Student: The target is a PKD domain-containing protein from Promicromonosporaceae: MAHEGIECDADQEVQGALFEQQRSGDTWTVPRVVEEESCLDPTAPSQDQEQQERRQVDIPAAAARAFRNMTIEPSSLAVQPPDGWTLVNLDTIAYAEDEPRMVDTTLFGVPVSIRAVPDTYTWNWGDGTSATGPDPGGPYPDHTVAHAYLAPGKATITLTTTWRGQFRLPGDQIWRDVAGQATTVTQSPPIEIREARTRLVEDLSR

The starting minibinder is: MEEFEEFEELVDEKFEKLKKLYEENKEEFEEFLFEFLRKNPEIAEKIYQKLAERVYKNGSKNDADILEDIAEVYEKYKEQ

Structure prediction before any mutation:
């Protein structure tokens, strides 16, 4: 009970107003959303609670910091044809795995899920050209990202993925955005670009 | 449909014939394909799809050479 409290309305005559919540070091009770009328705990007389100090916790900022410190596994980069070769003028297909990256952490004593979601892909084809967009591509025959090399030689495809962050509190059903971006880089193995016109001479390999 | 099975069998038959011609005589291969495109474009399209699937999924270098030659013949056909 609460009685004639200064901040707490212990005597029930006038209830309302915000209560101070206590934050203790690295641990924290579940944050409460501040409402116009909220009364402190009426049913836990056996608990000494950290209710002497009311504080708002900036979960979005902490989540953004957690996202910034997250180690993000780079996108998988697949290239077709497989096995490190293509032909001049043959569309070379590239695509990425775009599953969200997940980490669970504790912020202010509360478990929080953080995820990185792919936002933008930049495909550097290794011949001085590149393409940028949100499309992760796909494998033959439904591919949407491809490039034809115009000269024989060797190239390495470099995929730069930009990730955006999101967090979710316990009991929430939706993900909320966090500030900031992260990038990862994935490279293909070297790709041999063979001259198509030399096929008139037998040059087949297994 | 009854013609459905006959069509697929014809596609397979022509596919194997084209592969043999490619290995044996490139000039005969191109002439056969050119006439084939003119007369049977639907079968030719299926053969192209079979080659492309083998190239992109299995990495068949031999089929890639055939695929490129078909593309060149196809462009010549369109110009005539």
């Amino acid at each position: 009970m609460a009685h004639e409290g200064i901040e707490c309305d212990a005597d029930q005559e006038v209830q309302g107003a915000l209560f101070e919540q206590q934050r203790s070091g690295d641990t924290w009770t579940v944050p409460r959303v501040v409402e116009e009328e909220s009364c402190l705990d009426p049913t836990a007389p056996s608990q000494d609670q950290e209710q002497q100090e009311r504080r708002q916790v900036d979960i979005p900022a902490a989540a953004a910091r957690a996202f910034r410190n997250m180690t993000i596994e780079p996108s998988s980069l697949a290239v077709q044809p497989p096995d490190g070769w293509t032909l001049v003028n043959l569309d070379t297909i590239a695509y990425a795995e775009d599953e969200p990256r997940m980490v669970d952490t504790t912020l202010f004593g509360v478990p929080v899920s953080i995820r990185a979601v792919p936002d933008t892909y930049t495909w550097n084809w290794g011949d001085g050209t590149s393409a940028t967009g949100p499309d992760p591509g796909g494998p033959y025959p439904d591919h949407t990202v491809a490039h034809a090399y115009l000269a024989p030689g060797k190239a390495t495809i470099t995929l730069t993925t930009t990730w955006r962050g999101q967090f979710r509190l316990p009991g929430d059903q939706i993900w909320r955005d966090v500030a900031g971006q992260a990038t990862t880089v994935t490279q293909s193995p070297p790709i041999e670009i063979r001259e198509a016109r030399t096929r008139l001479v037998e040059d087949l390999s297994r | 449909m009854e013609e459905f099975e006959e069509f697929e069998e014809l596609v397979d038959e022509k596919f194997e014939k084209l592969k043999k011609l490619y290995e044996e005589n490139k000039e005969e291969f191109e002439e056969f394909l050119f006439e084939f495109l003119r007369k049977n474009p639907e079968i030719a399209e299926k053969i192209y799809q079979k080659l492309a699937e083998r190239v992109y999924k299995n990495g068949s270098k031999n089929d890639a050479d055939i695929l490129e030659d078909i593309a060149e013949v196809y462009e010549k056909y369109k110009e005539q």

Tutor: Every structure and binding effect here is computed, not measured.

Student: Is A64I, in the binder's helix 4, a gain or a loss for binding?

Tutor: A large predicted loss. A64 rests against target W85, and with isoleucine no reliable binding pose emerges. The branched side chain probably needs more room than this spot offers.

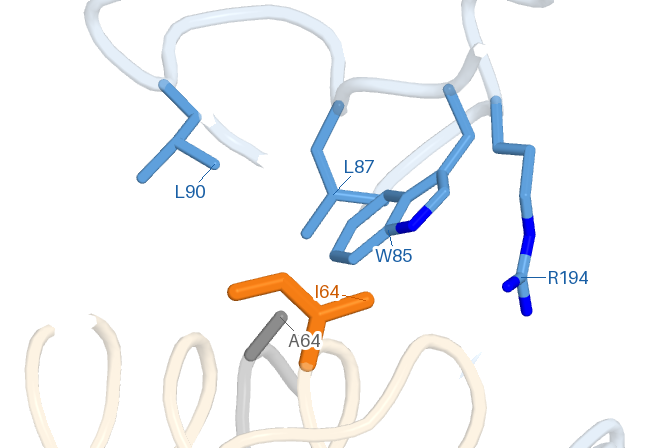
A64I overlaid on the earlier pose near W85 and L87, with the old side chain gray, the new one orange and target residues blue. Dashes in these pictures mark polar contacts in a single prediction; the description keeps to bonds found in a majority of the models.

Student: With F36L and E68D together, does it bind less or more avidly?

Tutor: More avidly, by prediction, so both enter the working design. Position 36, in helix 2, has no steady target contact either way, and the shorter D68, in helix 4, still meets target A196. Binder K57 now reaches target Y140, and binder D65 hydrogen-bonds to the target's R197 backbone. Neither change can be credited alone.

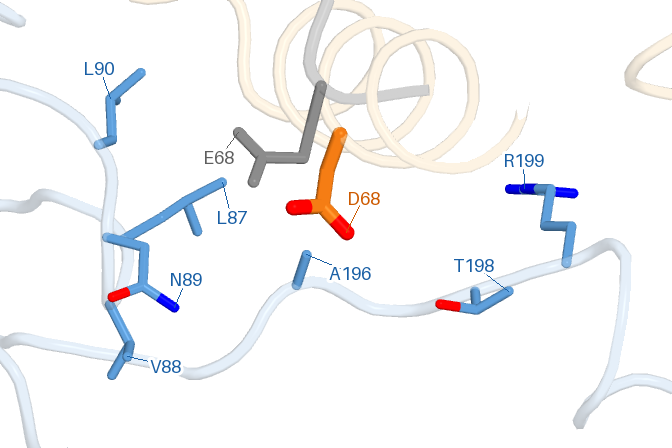
E68D beside target A196, T198 and R199.

Student: Assuming Y22W were built, would it beat the working design?

Tutor: The prediction is yes, and we keep it. In helix 1, tyrosine touched target R199, while tryptophan spreads across T198, R199 and L200. Its larger ring likely covers more of that loop.

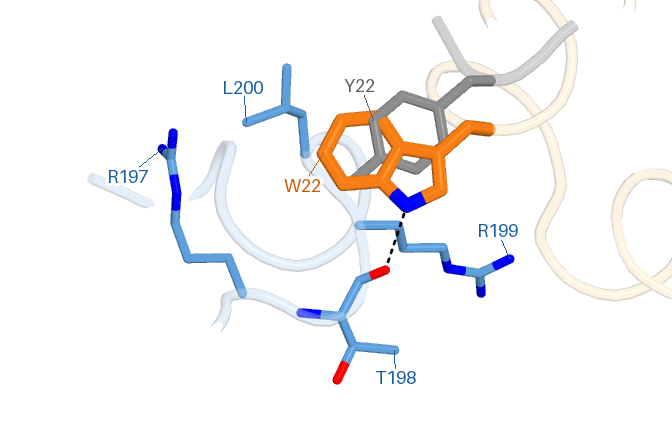
Y22W with target residues R197 to L200.

Student: Do K57Y and K61W make a weaker binder?

Tutor: Yes, weaker in the model. Y57, in helix 3, keeps the contact with target Y140 and adds a hydrogen bond to its backbone. W61, in helix 4, stays against target W85. Hydrogen bonds also form elsewhere, but binder Y56 stops nestling against target D91. These contacts don't clearly explain the decline.

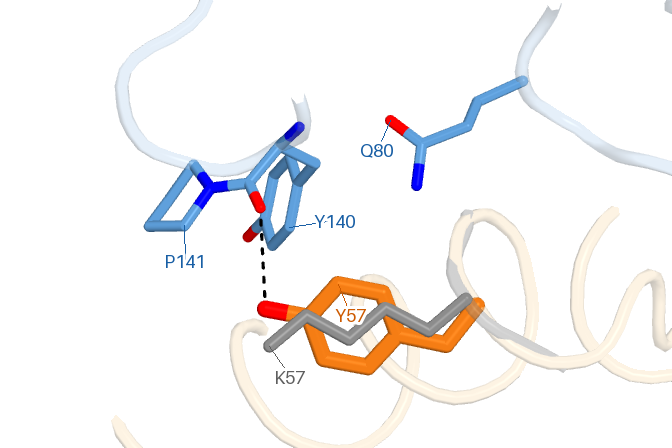
K57Y near target Q80, Y140 and P141.

Student: Are A52S and V55K, in helix 3, a gain or a loss?

Tutor: A large predicted loss, with no dependable pose. A52 lay against target Y140 and V55 against target P81. Polar or charged replacements plausibly suit those rings poorly, though either change could be responsible.

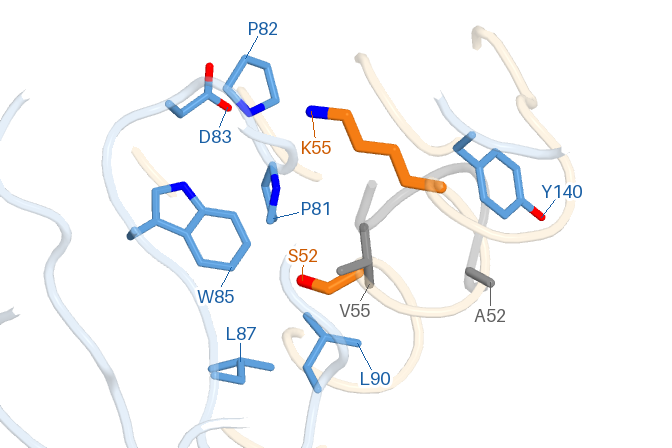
A52S and V55K near target P81, W85 and Y140.

Student: Do E53W and Y56K, in the same helix, bind less or more avidly?

Tutor: Far less avidly, the model suggests, and it cannot place the binder with confidence. E53 only grazed target Y140. Y56, however, sat among target Q80, P81, L90, D91, I93 and Y140, hydrogen-bonding to Q80 and the D91 backbone. Losing that ring is the likelier cause, but this step doesn't isolate it.

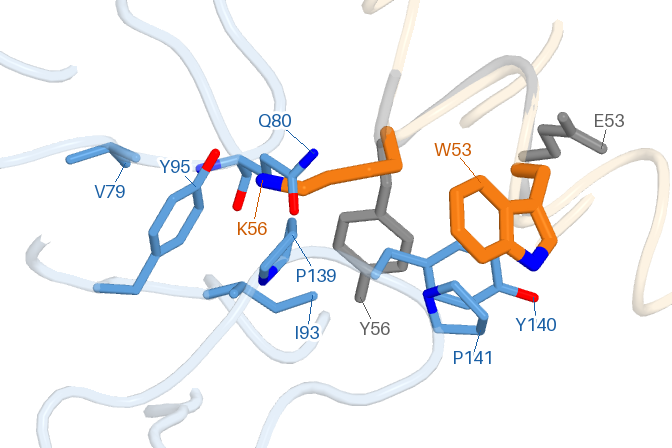
E53W and Y56K overlaid on the earlier pose near target Q80, I93 and Y140.

Student: Would Q49E, also in helix 3, beat the working design?

Tutor: Probably not; they are predicted to be about even, so Q49 stays. Both similarly sized side chains just brush target Y140, and the added charge seems to matter little.

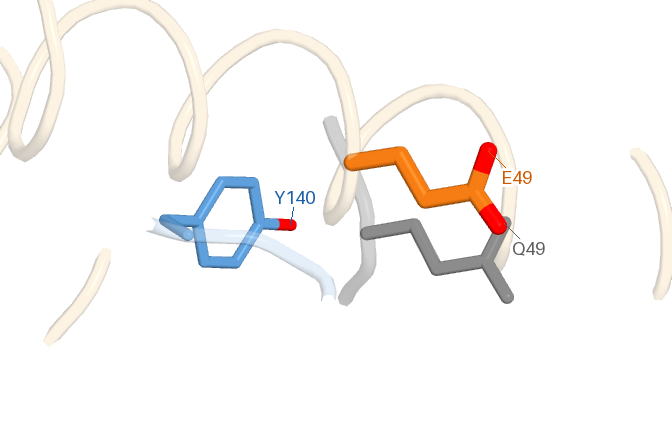
Q49E beside target Y140.

Student: Does Y56R alone weaken the binder?

Tutor: Yes, greatly, by prediction, and no trustworthy pose remains. Arginine is long and can hydrogen-bond, but it presumably cannot replace an aromatic ring among the target's nonpolar P81, L90 and I93.

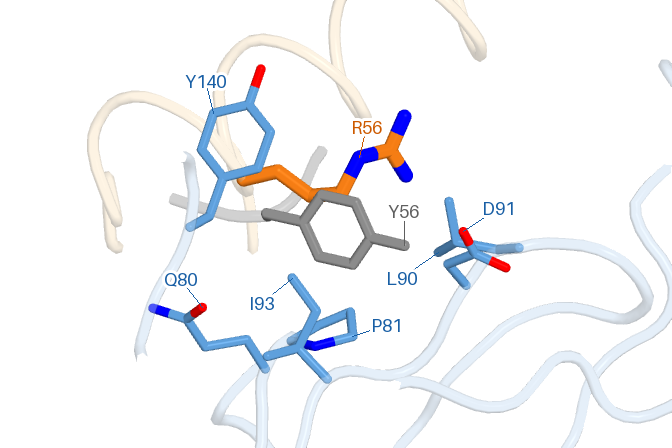
Y56R among target Q80, P81, L90, D91, I93 and Y140.

Student: Is E23I, in helix 1, a gain or a loss?

Tutor: Seemingly neither; the prediction is a wash, and E23 stays. Glutamate skims target L200, and isoleucine skims R199 and L200, probably too lightly for its nonpolar surface to help.

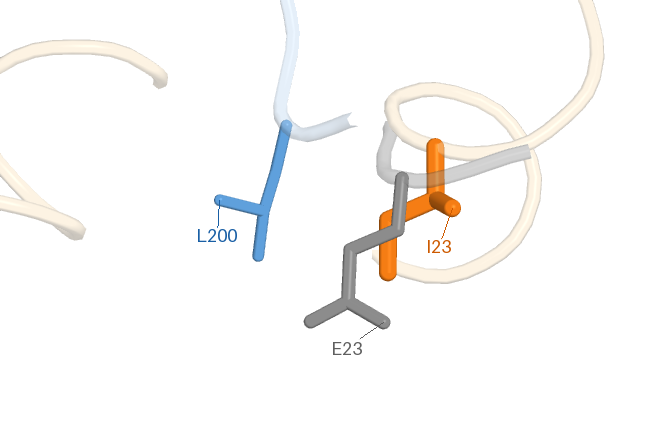
E23I beside target L200.

Student: Does Q49W bind less or more avidly?

Tutor: Far less avidly in the model, with no convincing pose. The faint contact between Q49 and target Y140 doesn't explain that. Since glutamate was tolerated, the ring's bulk or hydrophobicity may be the trouble.

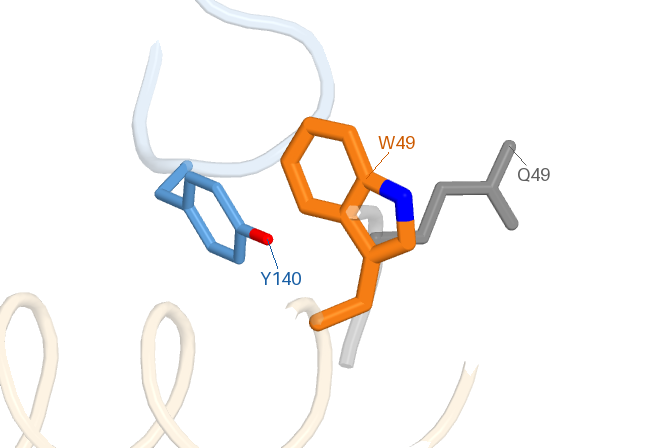
Q49W beside target Y140.

Student: Would D65L, in helix 4, outdo the working design?

Tutor: Probably not; their predicted binding is about level, so D65 stays. Aspartate forms salt bridges with target R194 and R197 and hydrogen-bonds to the R197 backbone. Leucine instead leans on target L87 and A196, while binder K61 ends up near the like charge of R194. New nonpolar contact may offset the lost polar bonds.

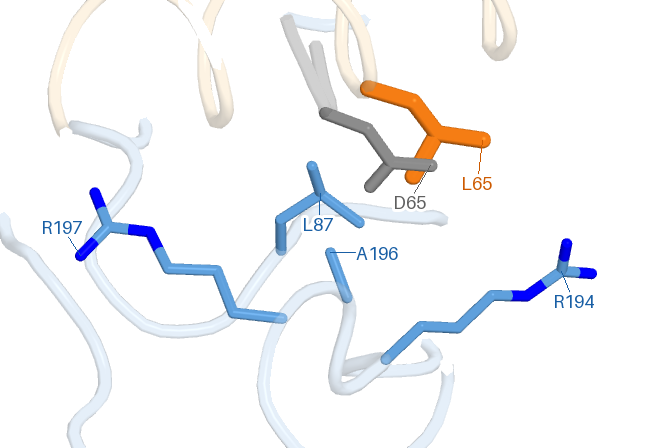
D65L among target L87, R194, A196 and R197.

Student: Do N25R and D69N make it weaker?

Tutor: Not weaker, just about equivalent by prediction, and neither is kept. Position 25, in a binder loop, has no lasting target contact before or after. In helix 4, D69 grazed target T198, whereas N69 hydrogen-bonds to the target's R197 backbone. Binder D65 also meets target A196, but these additions bring no evident benefit.

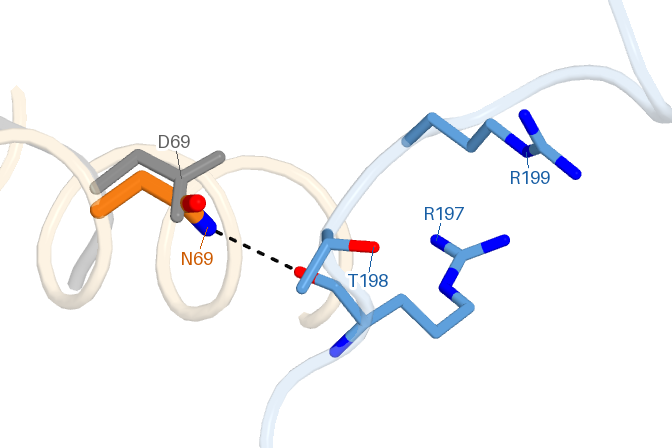
D69N near target R197, T198 and R199.

Student: Are Y56Q and D65W a gain or a loss?

Tutor: A large predicted loss, without a credible pose. The pair removes both the ring of Y56 and the charge that D65 offers the target's arginines. Earlier steps point toward Y56, since D65 tolerated leucine, but tryptophan's bulk could also contribute.

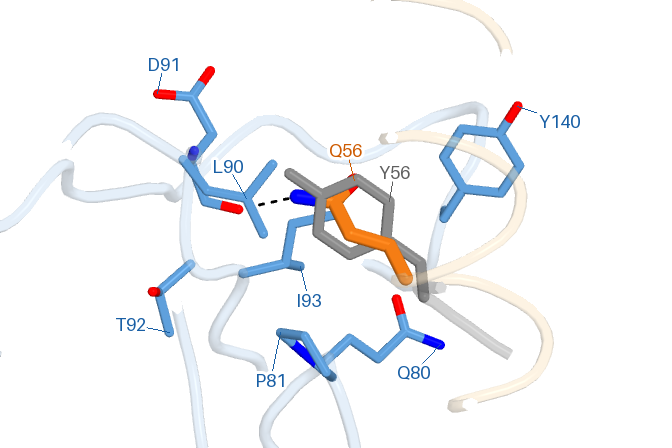
Y56Q among target Q80, P81, L90, D91, I93 and Y140.

Student: With G59L and K61M, does it bind less or more avidly?

Tutor: Far less avidly, the model says, and the pose becomes uncertain. G59, in the loop before helix 4, lightly touched target P82 and W85, and K61 lay against W85. Leucine may crowd the loop or hinder a turn that needs glycine, though methionine's part is unresolved.

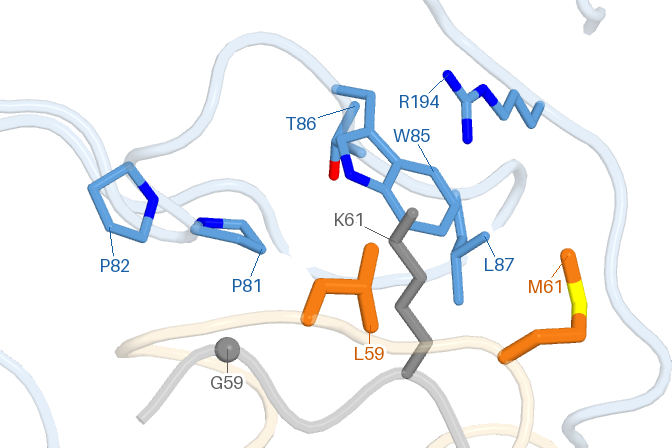
G59L and K61M near target P82, W85 and R194.

Student: Would K26P, in helix 2, beat the working design?

Tutor: Most likely yes, by prediction, and it is kept. K26 had no steady contact in the working design, whereas proline settles against target R199. Binder W22 and E23 gain hydrogen bonds to R199 through their backbones, and binder D69 gains one to target T198. Proline may steady the start of the helix, and it removes a positive charge near an arginine.

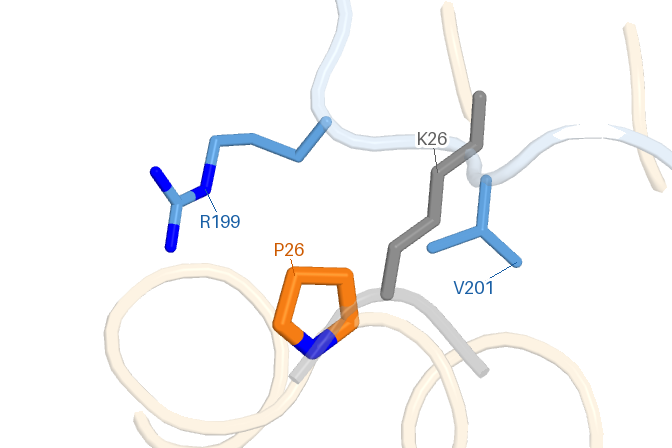
K26P near target R199 and V201, with the old binder overlaid on the new pose.

Student: Does D65N weaken the binder?

Tutor: No, predicted binding is about the same, so D65 remains. Asparagine still touches target R197 and hydrogen-bonds to its backbone, but loses the salt bridge to target R194. Binder K61 loses its backbone hydrogen bond to R194 and sits near that like charge. As with leucine, the negative charge appears dispensable.

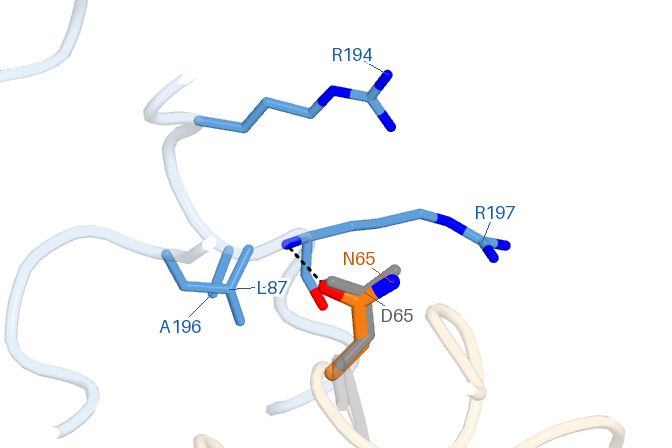
D65N among target L87, R194, A196 and R197.

Student: Which design comes out best overall?

Tutor: The one carrying Y22W, K26P, F36L and E68D. It is predicted to bind far better than the start, with a confidently modelled interface: MEEFEEFEELVDEKFEKLKKLWEENPEEFEEFLFELLRKNPEIAEKIYQKLAERVYKNGSKNDADILDDIAEVYEKYKEQ

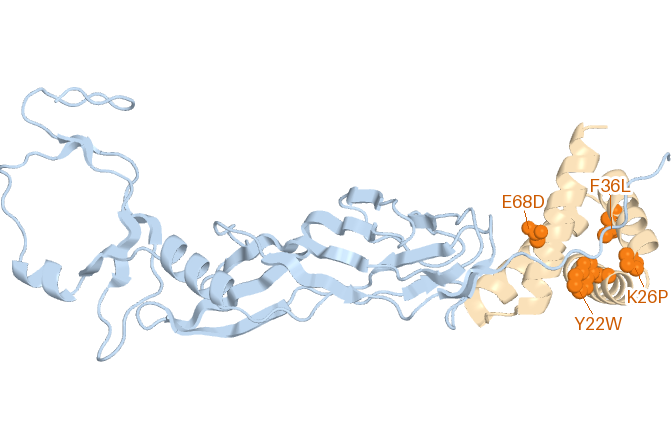
The final complex, with the target pale blue, the binder pale orange and side chains that differ from the start as orange spheres.

Student: What does this target want from a binder?

Tutor: The predictions favor tyrosine at binder position 56, set among target Q80, P81, L90, D91, I93 and Y140, and small alanine at 64, against target W85 and L87. They also favor keeping A52, V55, K57, G59 and K61, though those were changed only in pairs.

Along the target's R197 to L200 loop, they favor a broad aromatic at binder position 22 and proline at 26, with binder F29, D69, E72 and V73 meeting L200. Binder D68 lies against target A196, while position 65 accepts aspartate, asparagine or leucine.

Avoid replacing the ring at 56, adding bulk at 64 or putting tryptophan at 49, and don't assume that an extra hydrogen bond will improve predicted binding.